Side-chain changes in a minibinder against a Flavobacteriaceae glycosyltransferase

A binder at this site must cover nonpolar helical surfaces while accommodating nearby charges of both signs and the hydrogen-bonding groups of several loops. The target is a Flavobacteriaceae glycosyltransferase annotated as an exopolysaccharide biosynthesis protein, and the binder has 64 residues and three helices. All structures are predictions, and each binding verdict is computed from their interfaces rather than measured.

Target sequence: MVFVTLGNQNFQFKRLLTSLEKLKKEGVIKQEILAQVGHTDFESDKIKIKELLSKEEFDQCIDRADFVICHAGTGSIINAIKNNKKVIVAARLAEHNEHIDNHQLEIKSAFEKKGYILGTSNDMSDLSEKIKMINEFIPKEFVSNNKEFNNQLISIIKTL

Starting binder: SDEKKKKRRKLLRIIIIELIIMLAESEDDEDDKENRKQAMEKMKQLKKKFGDEFIKALNEVLNS

Predicted complex (target, then binder):
Amino acid sequence: MVFVTLGNQNFQFKRLLTSLEKLKKEGVIKQEILAQVGHTDFESDKIKIKELLSKEEFDQCIDRADFVICHAGTGSIINAIKNNKKVIVAARLAEHNEHIDNHQLEIKSAFEKKGYILGTSNDMSDLSEKIKMINEFIPKEFVSNNKEFNNQLISIIKTL
Amino acid sequence: SDEKKKKRRKLLRIIIIELIIMLAESEDDEDDKENRKQAMEKMKQLKKKFGDEFIKALNEVLNS
């Protein structure tokens, strides 16, 4: 199974789903595709669509995934790599009305430069190539102390 | 002025993303404890220097 998550931003990200639907039709993706799409309006006979998942359902999808395809949200990327999943990341773009600005490009670039993920091009024209590469991709090992990380973030917020 | 504000906000986000990655990938050994301490001190310095602009940049990164 390939797990896809678009996050919960109140913007459409149909462009990624349309690209994946095409690649499924072409046989580039042979696995079942399950997509958590949040606020994105999309119907498909090639992709299993879920608007929202409980935390338990989301964790089960991550665990079952052969690899993950996600938007360039910090939380989505960290969740996948801390669970030792190979990840392809596509950034939401303001020019496509997928977000208020282009800051997801900065997030994608930072994780890609560290060797944790495969990033797509802005227009996702290389998505097929990245999917073909993912089995051979060896991501940098992500070691995380989730409790300590959350406590440090809470400390920053409380001192605000 | 607006172009300079956009460039500064982008630079703040880039720095914050790097600091968040450092915090998230840390283990419980002495070298990583020192790296976490330095990352937290840098966060506090950025908050002191940039105030609300830092908070907005941090929220953009965390709520992306």
């Amino acid at each position: 199974m390939v797990f896809v998550t678009l996050g919960n931003q109140n913007f459409q990200f149909k462009r990624l789903l349309t690209s994946l639907e095409k690649l499924k039709k072409e046989g580039v993706i042979k696995q079942e595709i399950l997509a958590q799409v949040g606020h994105t309006d999309f119907e498909s006979d090639k992709i299993k669509i879920k608007e929202l998942l409980s935390k338990e359902e989301f964790d089960q999808c991550i665990d079952r995934a052969d690899f993950v395809i996600c938007h360039a949200g910090t939380g989505s990327i960290i969740n996948a790599i801390k669970n030792n999943k190979k990840v392809i990341v596509a950034a939401r773009l303001a020019e496509h009305n997928e977000h208020i600005d282009n800051h997801q490009l900065e997030i994608k670039s930072a994780f890609e430069k560290k060797g944790y993920i495969l990033g797509t091009s802005n227009d996702m024209s290389d998505l097929s190539e990245k999917i073909k590469m993912i089995n051979e991709f060896i991501p940098k090992e992500f070691v995380s102390n989730n409790k300590e990380f959350n406590n440090q973030l809470i400390s920053i917020i409380k001192t605000l | 002025s607006d172009e300079k504000k956009k460039k500064r906000r982008k630079l703040l986000r880039i720095i914050i993303i790097e600091l968040i990655i450092m915090l998230a990938e840390s283990e419980d050994d002495e070298d990583d404890k020192e790296n976490r301490k330095q990352a937290m001190e840098k966060m506090k310095q950025l908050k002191k220097k940039f105030g609300d602009e830092f908070i907005k940049a941090l929220n953009e990164v965390l709520n992306s």

Initially, binder helix 1 runs past target Glu106, Phe111 and Phe149, helices 2 and 3 meet the target's C-terminal segment, and the binder's tail reaches target Gln9 and Thr74. Each variant is made from, and compared with, the template, meaning the best design so far.

1. The pair I21V and L58A is predicted to be deleterious. In the template, binder Ile21 in helix 1 rests against target Ala110, Phe111 and Lys114, while Leu58 in helix 3 grazes target Ile156. Both changes remove nonpolar bulk, which may loosen the fit, but the variant cannot be placed reliably and neither change can be blamed alone.

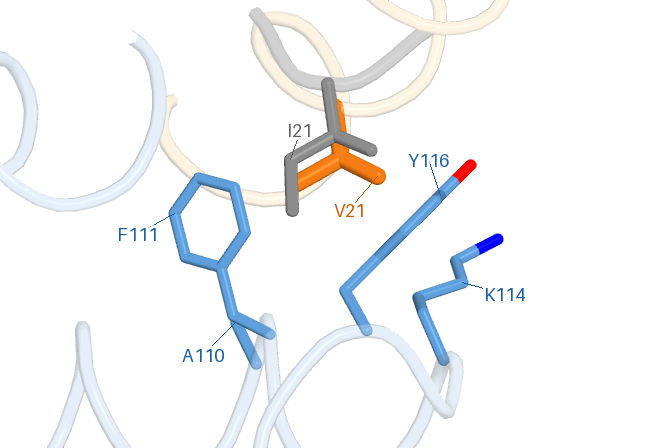
Binder change I21V beside target Ala110, Phe111 and Lys114, with the old side chain gray, the new one orange and target residues blue. Here and below, any dashes link polar atoms that lie close in one sampled model; the discussion ignores those that don't recur across predictions.

2. With E18D and I21K, the modelled interaction gets much weaker. Binder Glu18 in helix 1 originally forms a salt bridge with target Lys114. The shorter aspartate may not reach it, and lysine at binder position 21 would bring a positive charge to a largely nonpolar patch beside that same target lysine. Both explanations are tentative, since no dependable binding geometry emerges.

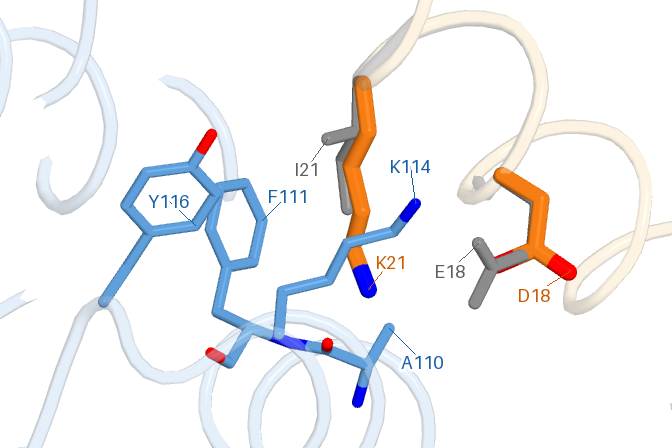
I21K and E18D laid onto the template's pose, near target Ala110, Phe111 and Lys114.

3. K44R is expected to help, and it enters the template. Neither lysine nor arginine at this helix 2 position touches the target consistently. Elsewhere, the backbone of binder Leu23 gains a hydrogen bond to target Asn146, while binder Ile17 and Lys47 lose contacts with target Ala110 and Thr159, respectively. These shifts do not clearly explain the gain.

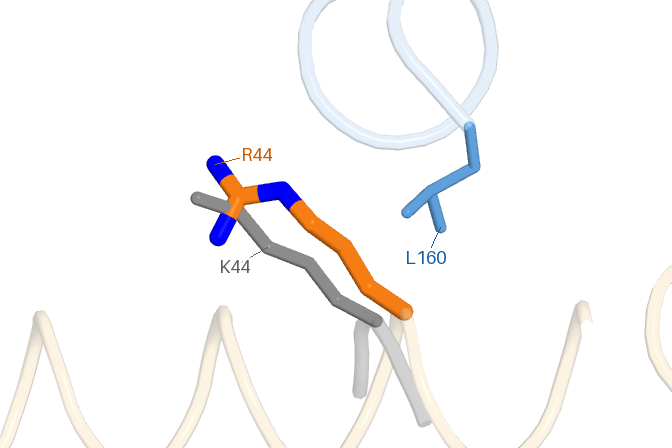
K44R shown with target Leu160.

4. S64A is expected to hurt. The binder's terminal Ser64 hydrogen-bonds through its backbone to target Gln9, His99 and Gln104, and through its hydroxyl to the backbone of target Thr74. Alanine keeps only the bonds made by its own backbone, suggesting that the hydroxyl contributes in this setting.

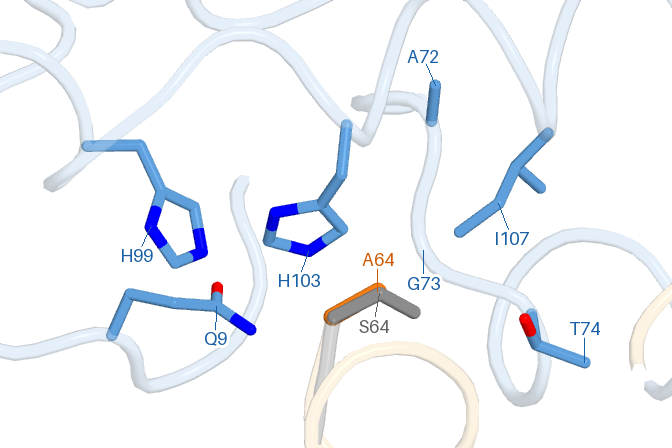
S64A among target Gln9, Thr74 and His99.

5. Together, L62I and S64E are predicted to be neutral, so the template stands. Binder position 62 in helix 3 loses its packing against target Leu153, and Glu64 exchanges the serine's hydrogen bonds for contact with target Gly73. The bond from binder Leu23 to target Asn146 also disappears. Why these losses are tolerated is unclear.

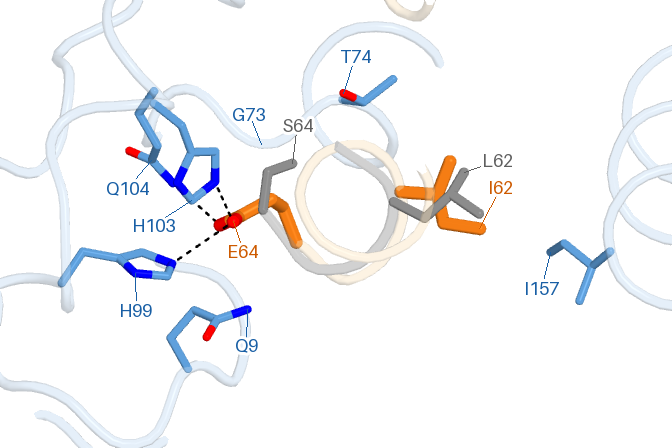
S64E and L62I with target Gly73, Thr74 and Ile157.

6. The modelled interaction gets weaker with E60A and S64A. Alanine at position 60 in binder helix 3 removes a negative charge close to target Asp101 and keeps the backbone bond to target His103. Binder Ala64 again lacks the bond to target Thr74, and any relief of repulsion appears too small to compensate.

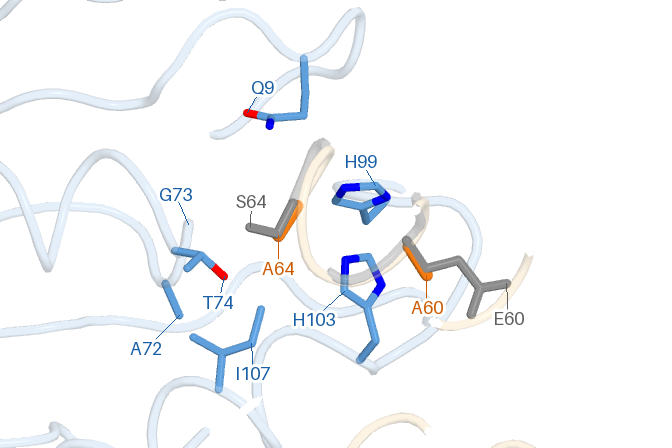
S64A and E60A near target Thr74, His99 and His103.

7. L23Q is predicted to be strongly deleterious. Like leucine, glutamine at this helix 1 position lies against target Phe149, but the backbone bond to target Asn146 is lost, while binder Asn63 gains one to target Gln9. A polar amide is plausibly a poorer partner for the aromatic ring than leucine's hydrocarbon.

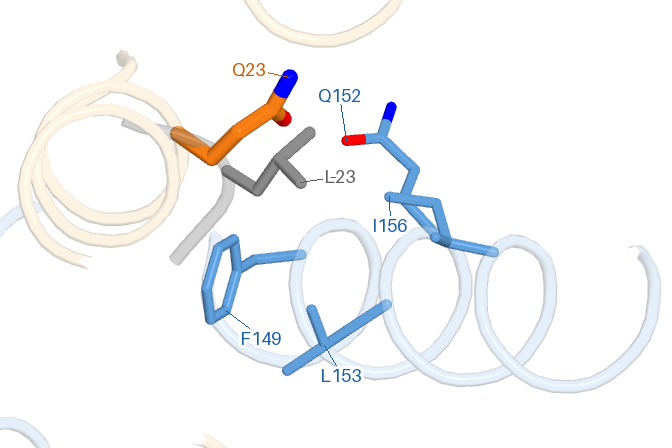
L23Q beside target Phe149, Gln152, Leu153 and Ile156.

8. L23A is expected to hurt substantially. Alanine still touches target Phe149, but its backbone no longer bonds to target Asn146, and binder Glu25 loses its packing against target Phe142. Since both a polar and a small replacement fare badly, the position probably needs nonpolar bulk.

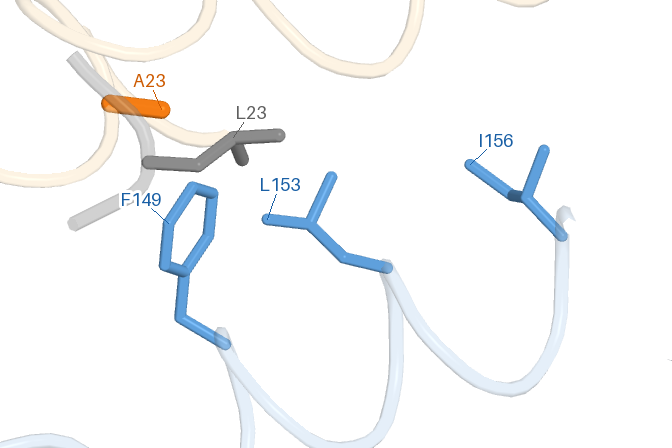
L23A beside target Phe149, Leu153 and Ile156.

9. With E27D and D29N, the modelled interaction gets stronger, and both changes are carried forward. In the loop after binder helix 1, Asp27 retains the glutamate's contact with target Val143 and adds a hydrogen bond to target Asn145. Binder Asn29, like the aspartate before it, has no persistent partner. The shorter acid at 27 may suit the target loop better, although removing the charge at 29 could also matter.

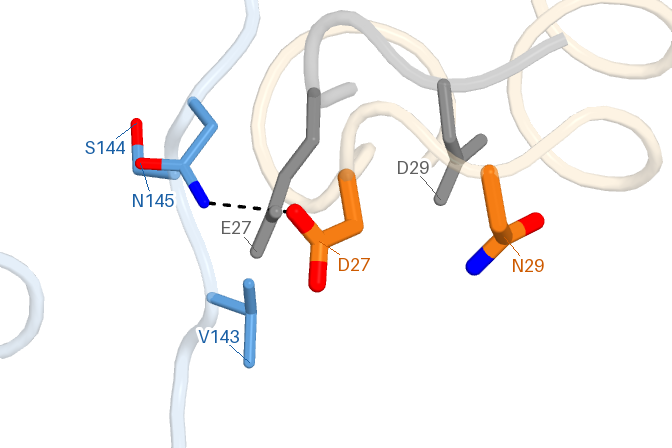
E27D and D29N alongside target Val143, Ser144 and Asn145.

10. Combining K42I with S64A is predicted to be highly deleterious. Position 42 in binder helix 2 makes no lasting target contact either way, while Ala64 loses the serine's bonds to target Thr74 and its packing against His103. Binder Ala24, Ser26 and Arg36 also lose contacts with target Ser144, Asn145 and Asn146, respectively, suggesting an indirect disturbance along that loop.

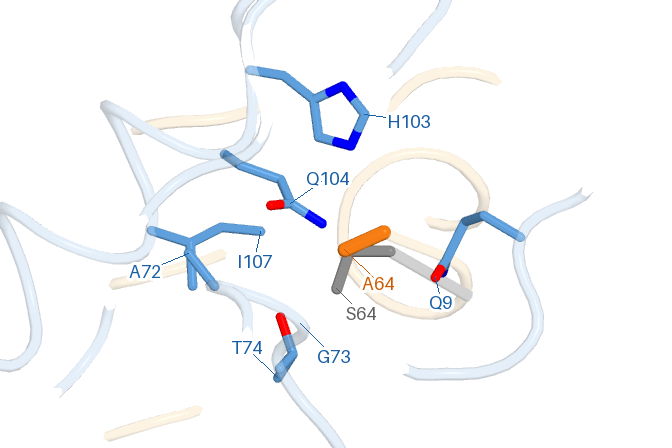
S64A with target Thr74, His103 and Gln104.

11. Q38R with S64A leaves the modelled interaction about the same, and neither is kept. Position 38 in binder helix 2 has no stable target partner before or after. Binder Ala64 trades contacts with target Thr74 and His103 for one with Gly73, and binder Ala24 loses its packing against target Phe142. Arginine might offset a cost, but no contact shows how.

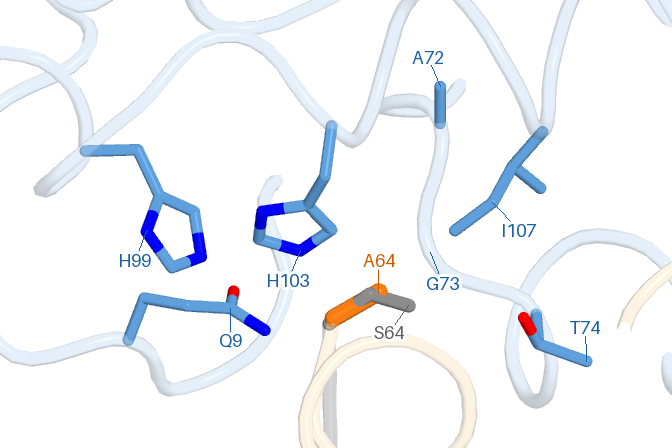
S64A near target Gly73, Thr74 and His103.

12. S64A alone is predicted to be deleterious on the current template. Alanine again meets target Gly73 in place of Thr74 and His103, and binder Leu58 loses contact with target Ile157. With no accompanying change, the new packing apparently cannot replace what serine provides.

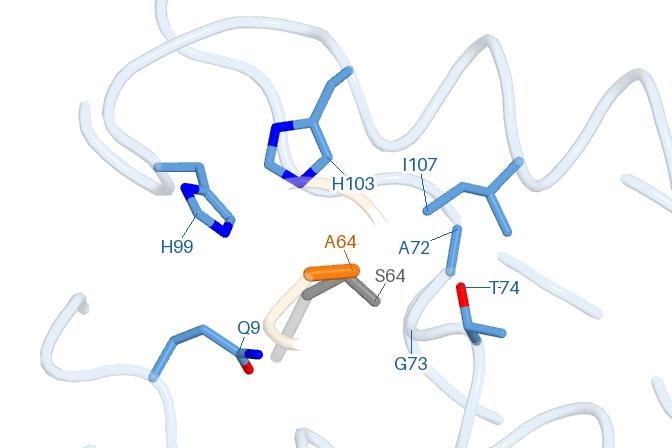
S64A amid target Gln9, Gly73, Thr74 and His103.

13. I17V and F54I are expected to hurt greatly. In the template, binder Ile17 in helix 1 sits against target Glu106 and Ile107, and Phe54 in helix 3 against target Ile156. Smaller side chains may underfill these contacts or unsettle the binder's fold. The variant's placement is uncertain, and the two effects cannot be separated.

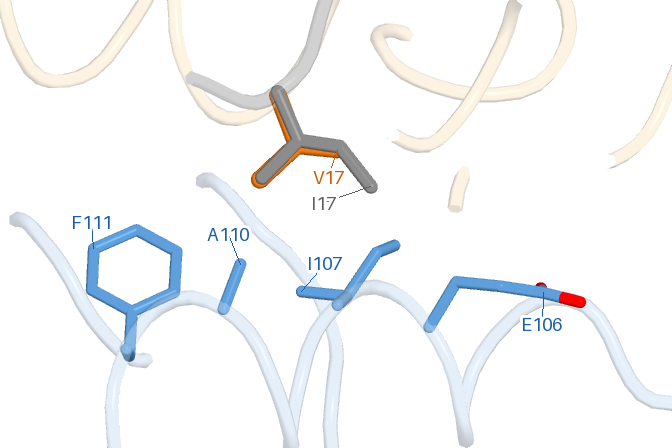
I17V with target Glu106, Ile107, Ala110 and Phe111.

14. D28G and E34P are predicted to be strongly beneficial, and both join the template. Binder loop residue Asp28 only brushes target Asn145, and glycine makes similarly faint contact with target Val143 and Ser144. Position 34 in binder helix 2 has no regular target contact in either design. Nearby, the backbone of binder Ala24 switches its bond from target Ser144 to Lys82, and binder Glu25 gains packing against target Tyr116 and a salt bridge with Lys140. Binder Ile20 loses contact with target Phe149, and binder Leu23 its bond to target Asn146. Flexible glycine and rigid proline may reshape the loop and adjoining helix, but neither can be credited separately.

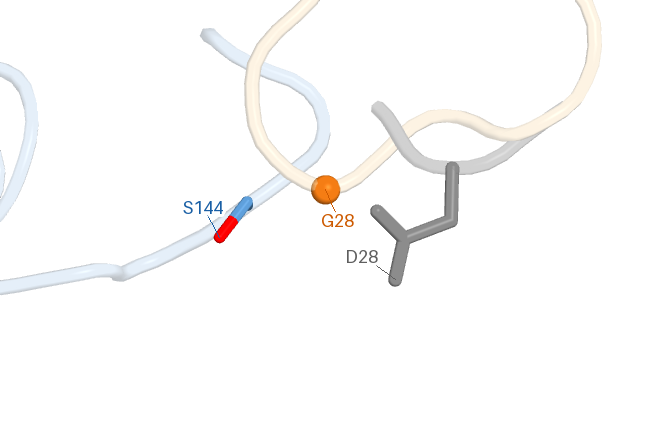
D28G near target Ser144, with the old binder laid onto the new pose.

15. I14L with S64A is expected to make little difference, so the template is retained. Leucine in binder helix 1 lies against target Glu106, as isoleucine does. Binder Ala64 loses contacts with target Thr74 and His103, while a new backbone bond from binder Asn63 to target Gln9 may partly compensate.

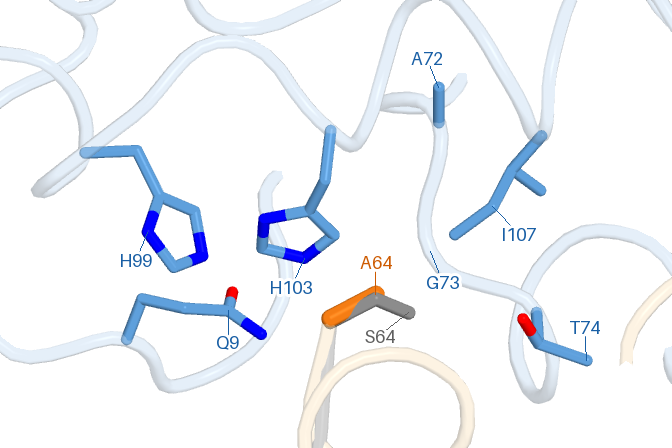
S64A beside target Gln9, Thr74 and His103.

16. The combination of I14E and S64A is predicted to be neutral and is not adopted. Binder Glu14 only skims target Glu106, where isoleucine packs, and Ala64 keeps just its backbone bonds. Tolerance of an acid near another acid suggests that binder position 14 is peripheral.

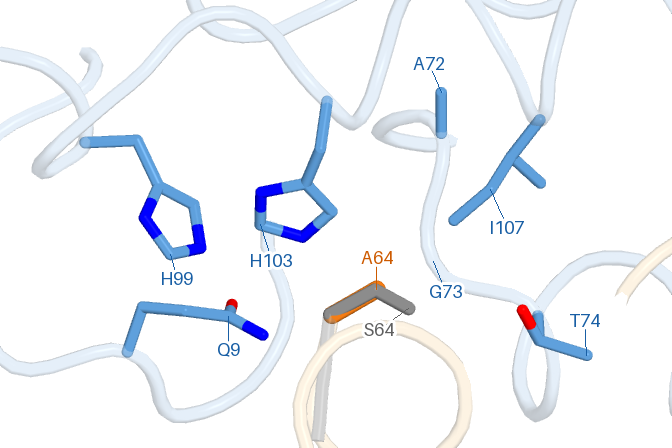
S64A with target Thr74, His99 and His103.

The best design overall is variant 14, which carries E27D, D28G, D29N, E34P and K44R. Its interface is modelled with confidence, and its predicted interaction is much stronger than that of the starting binder.

Final binder: SDEKKKKRRKLLRIIIIELIIMLAESDGNEDDKPNRKQAMEKMRQLKKKFGDEFIKALNEVLNS

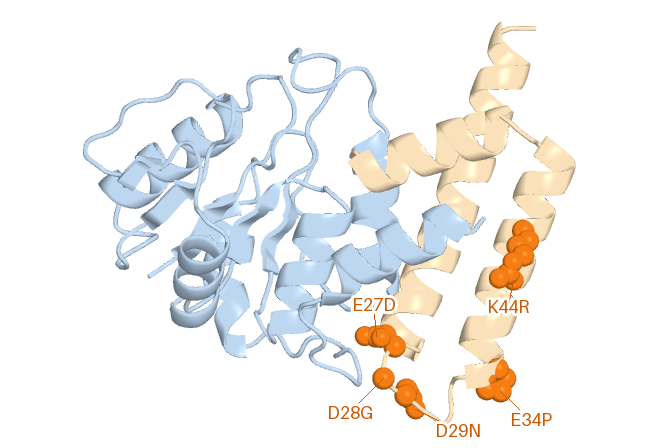
The whole final complex, with the target pale blue, the binder pale orange and side chains that differ from the start as orange spheres.

The predictions favor a binder with full-sized nonpolar side chains on helix 1: Ile17 against target Glu106 and Ile107, Ile21 against target Ala110 and Phe111, and Leu23 against target Phe149. Binder Phe54 and Leu58 extend the packing to target Leu160 and Ile157. Smaller or polar replacements at these positions are best avoided, although only Leu23 is tested alone.

Around this core, the favored design pairs binder acids Glu25 and Asp27 with target Lys140 and Lys82. It also includes binder Gly28, Asn29, Pro34 and Arg44, whose contributions may be indirect. At binder position 64, the predictions lean toward serine, with its hydroxyl bonded to target Thr74, though some combinations tolerate its loss. Binder position 14 appears to accept either a nonpolar or an acidic side chain.